# Shaping a minibinder against a phage head-tail connector protein

The target is a phage head-tail connector protein from Carnobacteriaceae, or possibly one domain of it. The site of interest combines a helical surface with a long neighboring loop.

Target sequence: MLTLQDVKLLLGIKSVDRDDLLNLLIKTAETQLMGRLASAGVDAIPDELHYIVVELTVARYNRIGSEGMESESVEGHSAKYRTDDFAPYEKAISAYLTRNTIPKVGVVRFI

The binder is a 65-residue minibinder with three helices.

Starting design: GSSPSEDEYMSELFPLFLRVFRRFLEKGIDDSEVLKVLEYLPPEMLERMLREVREIEAEARRSSS

The target's helices contribute nonpolar residues such as Leu21, Leu24, Leu25 and Ile64, among polar ones such as Asp20, Lys27, Thr31 and Gln32. Its loop includes Glu72, Val74, His77, Tyr81 and Arg82.

All structures and binding changes here are computed predictions, and none has been measured. Each trial mutates the best design so far, called the incumbent, and is compared with it. The first incumbent is the starting design, which has no reliable placement on the target and so no contacts we can trust.

## In and around binder helix 2

Trial 1. What does Leu35→Thr + Glu39→Asp do, shortening two side chains of helix 2 that have no established partners?

Result: The variant is predicted to bind more weakly. Like the incumbent, it lacks a dependable pose, so contacts cannot explain the difference.

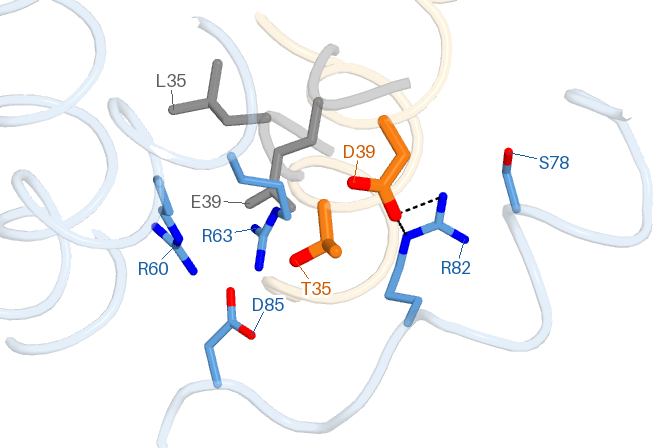
Leu35→Thr + Glu39→Asp near target Arg60, Arg63 and Arg82, with the old binder overlaid on the new pose, old side chains in gray, new ones in orange and target residues in blue. Each close-up shows one of several predicted models, with close polar atoms joined by dashes; the text follows the consensus of the predictions, so the two can differ.

Trial 2. How about Leu13→Pro + Tyr40→Phe, which puts proline in helix 1 and removes a hydroxyl from helix 2?

Result: Predicted binding is weaker, and the placement stays uncertain. Proline cannot donate a backbone hydrogen bond and may disturb the helix, but either mutation could be responsible.

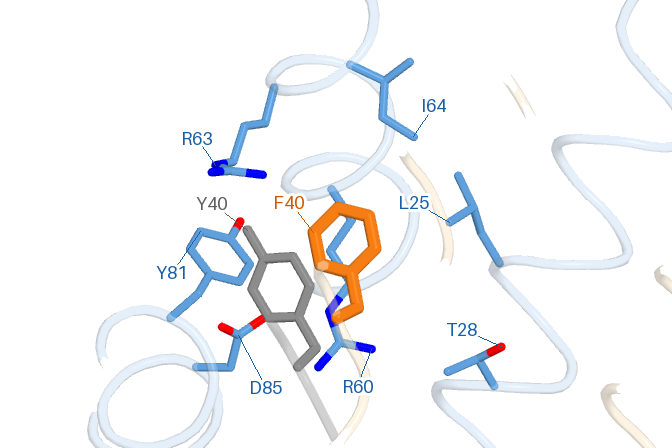
Tyr40→Phe with target Arg60, Arg63, Ile64 and Tyr81.

Trial 3. What follows from Pro42→Ala, in the loop after helix 2?

Result: This design is expected to bind more weakly and has no settled pose. Alanine may loosen a turn that proline holds rigid.

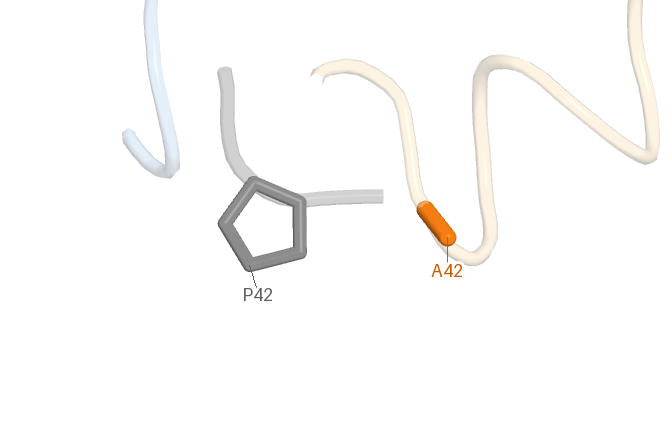
Pro42→Ala, with the old binder overlaid on the new pose and no target residue near enough to draw.

Trial 4. What happens when Glu33→Leu + Tyr40→Trp makes helix 2 more hydrophobic?

Result: The pair is predicted to bind more weakly. The added nonpolar surface produces no credible docking, and the two effects cannot be separated.

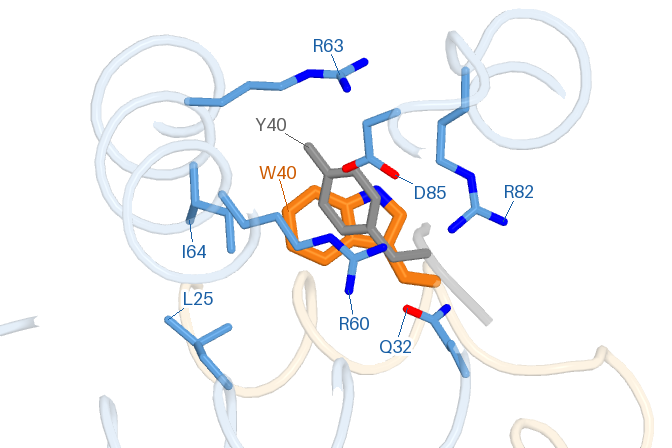
Tyr40→Trp with target Leu25, Gln32, Arg60 and Arg63.

Trial 5. And Val37→Gln, which trades a compact nonpolar side chain for a longer polar one?

Result: Modelled binding weakens, still without a trustworthy pose. If this position faces nonpolar surface, an amide could be costly to bury.

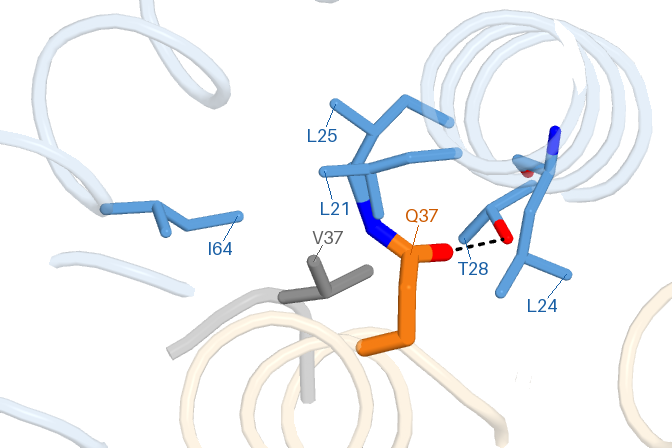
Val37→Gln with target Leu21, Leu24, Leu25 and Thr28.

Trial 6. What comes of Tyr40→Glu + Leu41→Trp, placing an acid at the end of helix 2 and a large ring just after it?

Result: Weaker binding is predicted, with no reliable contacts to say why. Tyr40 has now been replaced in three losing designs, though always alongside another mutation.

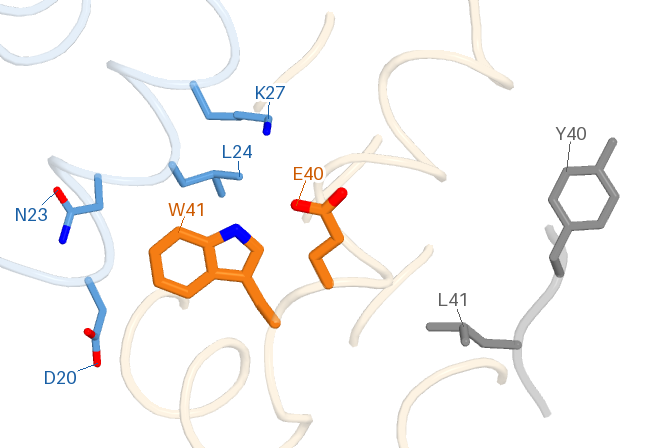
Tyr40→Glu + Leu41→Trp near target Asp20, Asn23, Leu24 and Lys27, with the old binder overlaid on the new pose.

Trial 7. How does Ser5→Asp + Leu35→Glu fare, adding negative charge to the N-terminal loop and to helix 2?

Result: It is predicted to bind more weakly and remains unplaced. The target's loop carries several acids, so repulsion is conceivable, but no contact supports that reading.

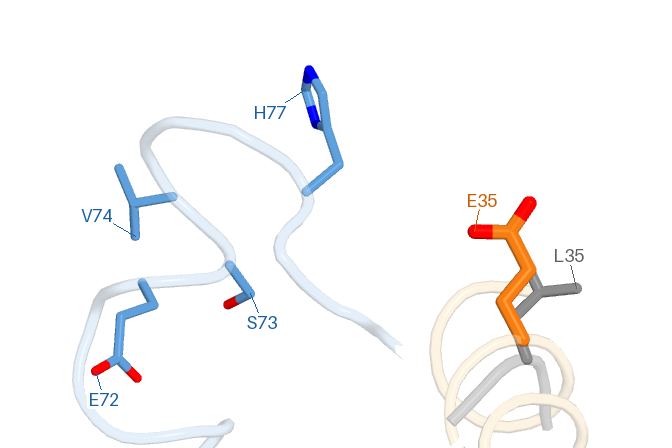
Leu35→Glu with target Glu72, Ser73, Val74 and His77.

## Binder helices 1 and 3

Trial 8. The starting design is still the incumbent. What does Leu16→Thr, a smaller and partly polar residue in helix 1, do to it?

Result: The prediction is for weaker binding, again with no secure pose. Threonine favors helices less than leucine does, which may contribute.

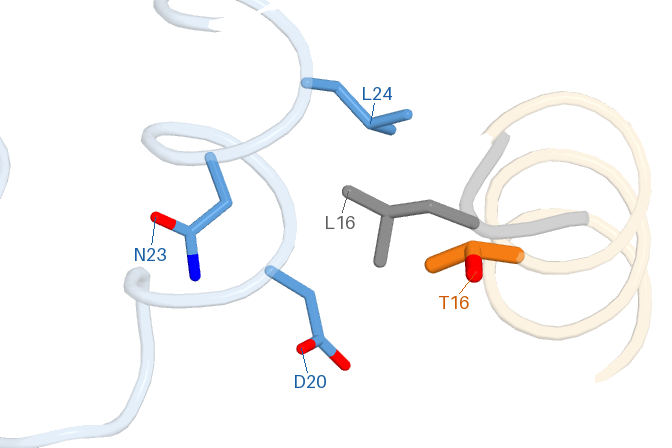
Leu16→Thr with target Asp20, Asn23 and Leu24.

Trial 9. What about Leu16→Thr + Leu50→Ile, the same mutation joined by a change of branching in helix 3?

Result: The combination is predicted to bind more tightly and becomes the incumbent, carrying both mutations forward. It has a credible pose, in which Thr16 rests against target Asn23 and Leu24, while Ile50 just grazes target Val74.

Since Thr16 alone lost, Ile50 makes the difference in this background, although it is never tried by itself. So light a contact hardly explains the gain. Isoleucine may instead adjust how the binder's helices sit together.

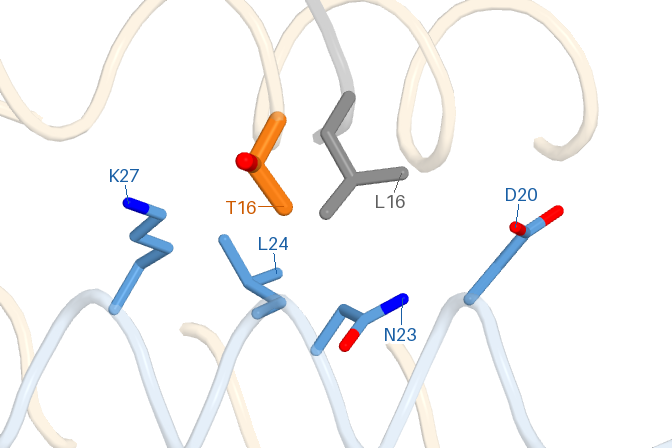
Leu16→Thr with target Asp20, Asn23, Leu24 and Lys27.

Trial 10. In helix 1, binder Glu8 brushes target Thr31, and binder Phe21 lies against target Val74. What does Glu8→Lys + Phe21→Met do?

Result: Predicted binding is far weaker, and the pose is no longer reliable. Flexible methionine may support the interface less well than a rigid ring, but the charge reversal could matter too.

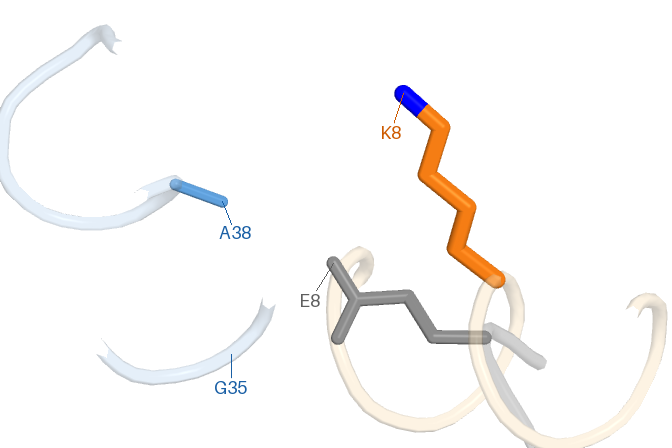
Glu8→Lys near target Gly35 and Ala38, with the variant overlaid on the incumbent's pose.

Trial 11. Binder Pro4, just before helix 1, nestles against target Thr31, Gln32 and Gly35. Binder Arg54, in helix 3, forms a salt bridge with target Glu75. What is the effect of Pro4→Thr + Arg54→Gln?

Result: The variant is expected to bind much more weakly and loses its defined placement. It gives up both a rigid ring and a charge pair, and either loss could account for that.

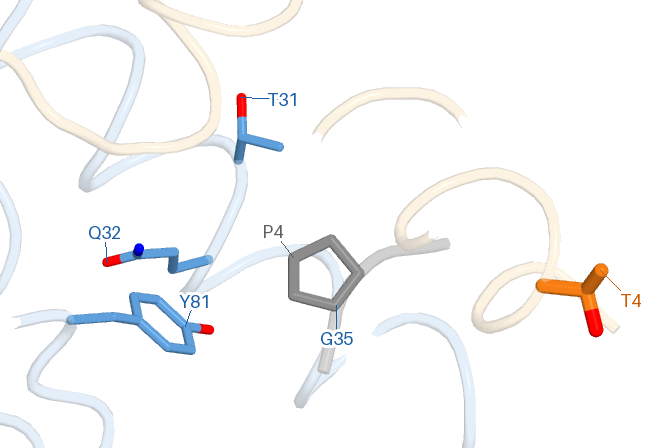
Pro4→Thr near target Thr31, Gln32, Gly35 and Tyr81, with the variant overlaid on the incumbent's pose.

## The contact faces of binder helices 1 and 2

Trial 12. Binder Lys36, in helix 2, leans on target Ile64. What happens when Lys36→Glu reverses its charge?

Result: Far weaker binding is predicted, with no dependable pose. Glutamate offers less hydrocarbon to Ile64 and may also be repelled by nearby target Glu67 and Glu70.

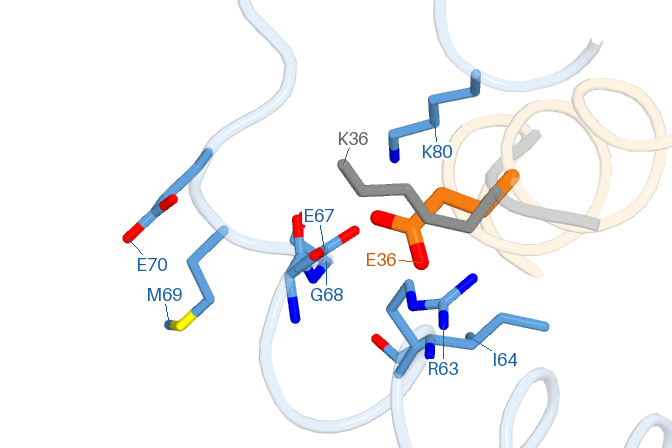
Lys36→Glu with target Arg63, Ile64, Glu67 and Glu70.

Trial 13. Binder Phe17 contacts target Leu24, and binder Leu35 meets target Ser71. How does Phe17→Ile + Leu35→Tyr, removing one ring and adding another, turn out?

Result: The design is predicted to bind much more weakly, and its docking becomes uncertain. Isoleucine might cover Leu24 poorly, or tyrosine might crowd the target's loop.

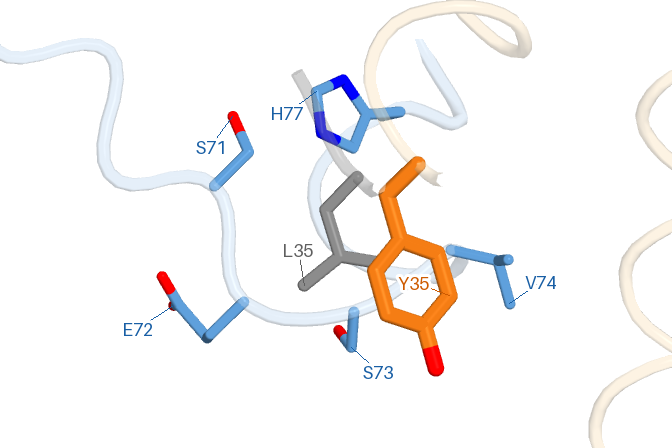
Leu35→Tyr with target Ser71, Glu72, Val74 and His77.

Trial 14. Return to binder Lys36 and its contact with target Ile64. What does Lys36→Arg do, with the positive charge retained?

Result: Modelled binding is again far weaker, and no firm pose remains. Charge alone therefore cannot explain the preference for lysine. Its slender, flexible chain probably fits where neither a short acid nor a broad guanidinium group does.

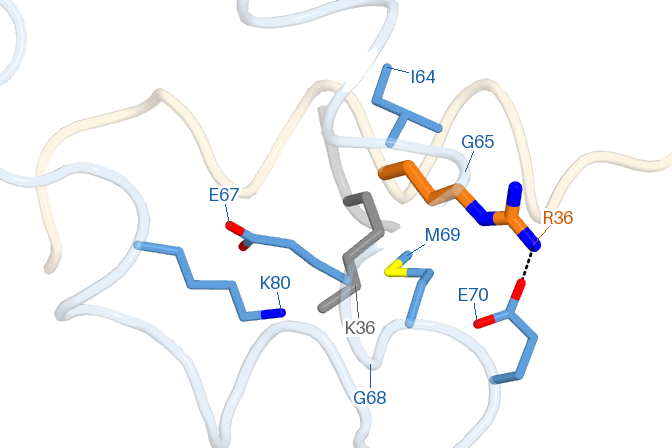
Lys36→Arg with target Ile64, Glu67, Glu70 and Lys80.

Trial 15. Binder Tyr9, in helix 1, sits against target Thr31 and hydrogen bonds to target Gln32. What follows from Tyr9→Leu?

Result: This single mutation is predicted to bind far more weakly, leaving the binder without a convincing placement. Leucine has neither the flat ring nor the hydroxyl, which suggests that this patch rewards packing combined with hydrogen bonding.

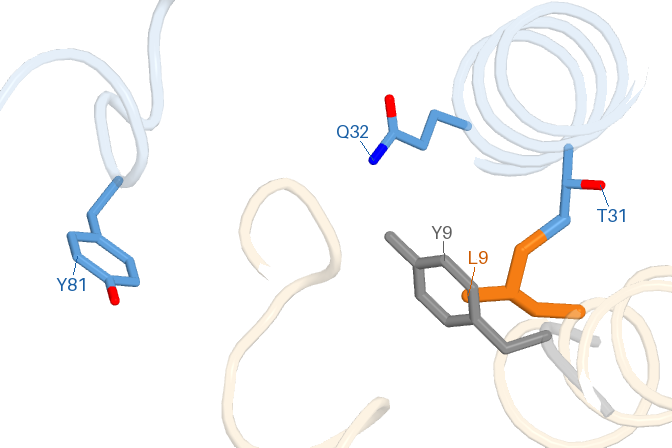
Tyr9→Leu with target Thr31, Gln32 and Tyr81.

## Contacts with the target's helices and long loop

Trial 16. Binder Ser2, near the N-terminus, skims target Gly35, Arg36 and Ser39. Binder Leu46, in helix 3, presses against target His77. What does Ser2→Pro + Leu46→Gln bring?

Result: The pair is predicted to bind far more tightly, and both mutations pass into the new incumbent. Pro2 lies against target Arg36. Gln46 touches target Ala79 and hydrogen bonds to target His77 and the backbone of target Lys80. An amide can satisfy polar groups on an exposed loop as leucine cannot, which plausibly helps, though neither mutation is tested alone.

Contacts shift elsewhere too. Binder Glu12 and Glu39 gain salt bridges with target Lys27 and Arg82, respectively, and binder Tyr9 now packs against target Gln32. Binder Thr16 leaves target Asn23, and binder Arg19 loses its salt bridge with target Asp20.

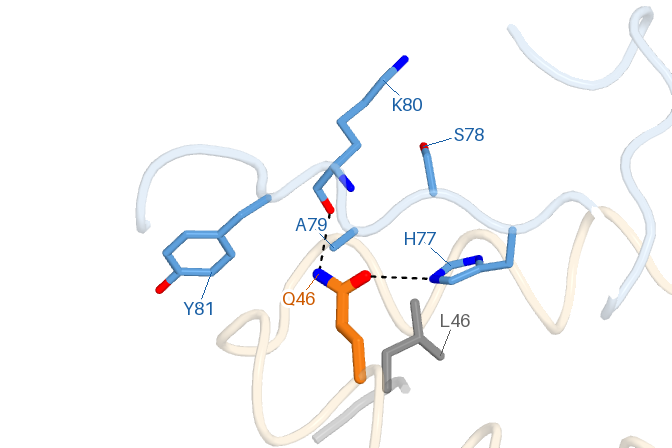
Leu46→Gln with target His77, Ala79, Lys80 and Tyr81, with the old binder overlaid on the new pose.

Trial 17. Binder Phe17 touches target Leu24, while binder Val37 touches target Leu24 and Leu25. What happens with Phe17→Leu + Val37→Arg?

Result: Much weaker binding is predicted, and confidence in the pose is lost. Arginine would push a charge into a nonpolar patch, a reading consistent with the earlier loss for Val37→Gln. Removing the Phe17 ring may also contribute.

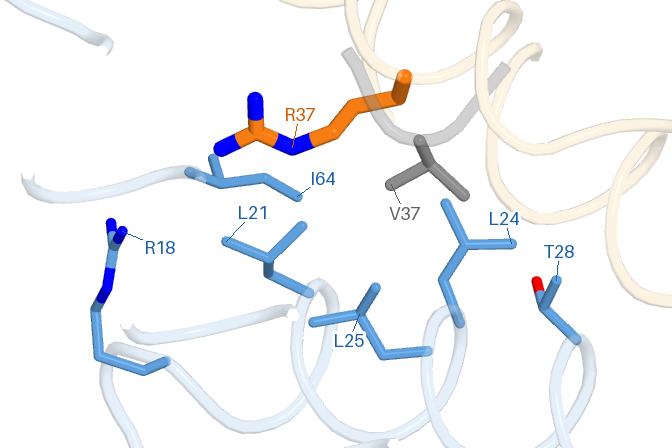
Val37→Arg near target Leu21, Leu24, Leu25 and Ile64, with the variant overlaid on the incumbent's pose.

Trial 18. Binder Glu33, at the start of helix 2, forms a salt bridge with target Arg18 and contacts target Leu21 and Ile64. How does Glu33→Pro fare?

Result: It is predicted to bind more tightly and becomes the incumbent. Pro33 keeps only the Leu21 contact, and binder Arg54 loses a hydrogen bond to the backbone of target Val74, so the contacts do not explain the gain. Proline is often well suited to a helix's first turn and may stiffen this one.

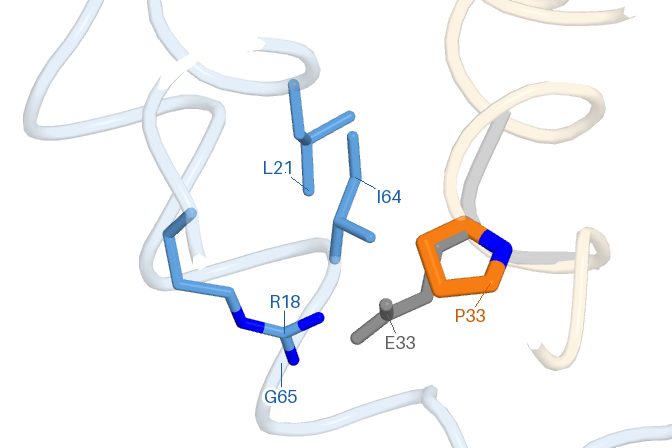
Glu33→Pro with target Arg18, Leu21, Ile64 and Gly65.

## The whole interface

The best design overall carries Ser2→Pro + Leu16→Thr + Glu33→Pro + Leu46→Gln + Leu50→Ile. It is predicted to bind far more tightly than the starting design, with a confidently modelled interface.

Final design: GPSPSEDEYMSELFPTFLRVFRRFLEKGIDDSPVLKVLEYLPPEMQERMIREVREIEAEARRSSS

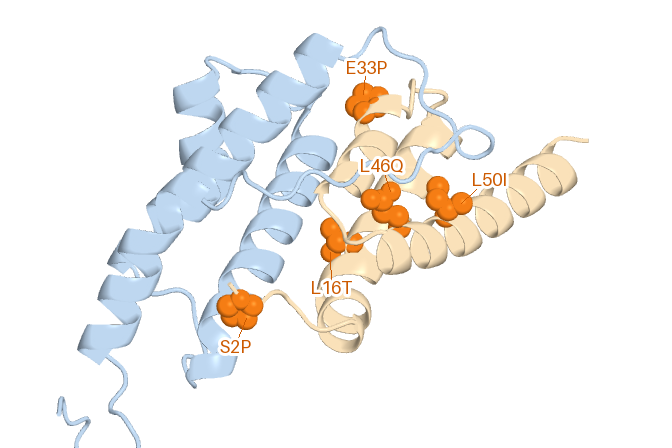
The final complex, with the target in pale blue, the binder in pale orange and side chains that differ from the start as orange spheres.

On the target's helices, the predictions favor nonpolar cover for Leu21, Leu24 and Leu25, supplied by binder Phe17, Val20, Pro33 and Val37 together with the partly polar Thr16. Around target Thr31 and Gln32, they favor binder Pro4 and a ring that can hydrogen bond, Tyr9. Complementary charges line the edge: binder Glu12 pairs with target Lys27, and binder Arg23 and Lys27 pair with target Asp20.

Along the target's loop, the model places binder Leu35, Ile50 and Val53 around Val74, and binder Pro42 and Pro43 against Tyr81. Polar partners complete the fit. Binder Gln46 hydrogen bonds to target His77 and the Lys80 backbone, and binder Tyr40 to target Arg63. Binder Glu39 pairs with target Arg82, despite lying close to target Glu67 and Glu72.

The clearest predicted preferences, resting on single mutations, are for tyrosine at binder position 9, proline at 33 and lysine at 36, beside target Ile64 and Glu72. The predictions argue against leucine at 9, glutamate or arginine at 36, alanine at 42 and long polar side chains at 37. More tentatively, since those mutations came in pairs, they also discourage replacing binder Phe17, Leu35 or Tyr40.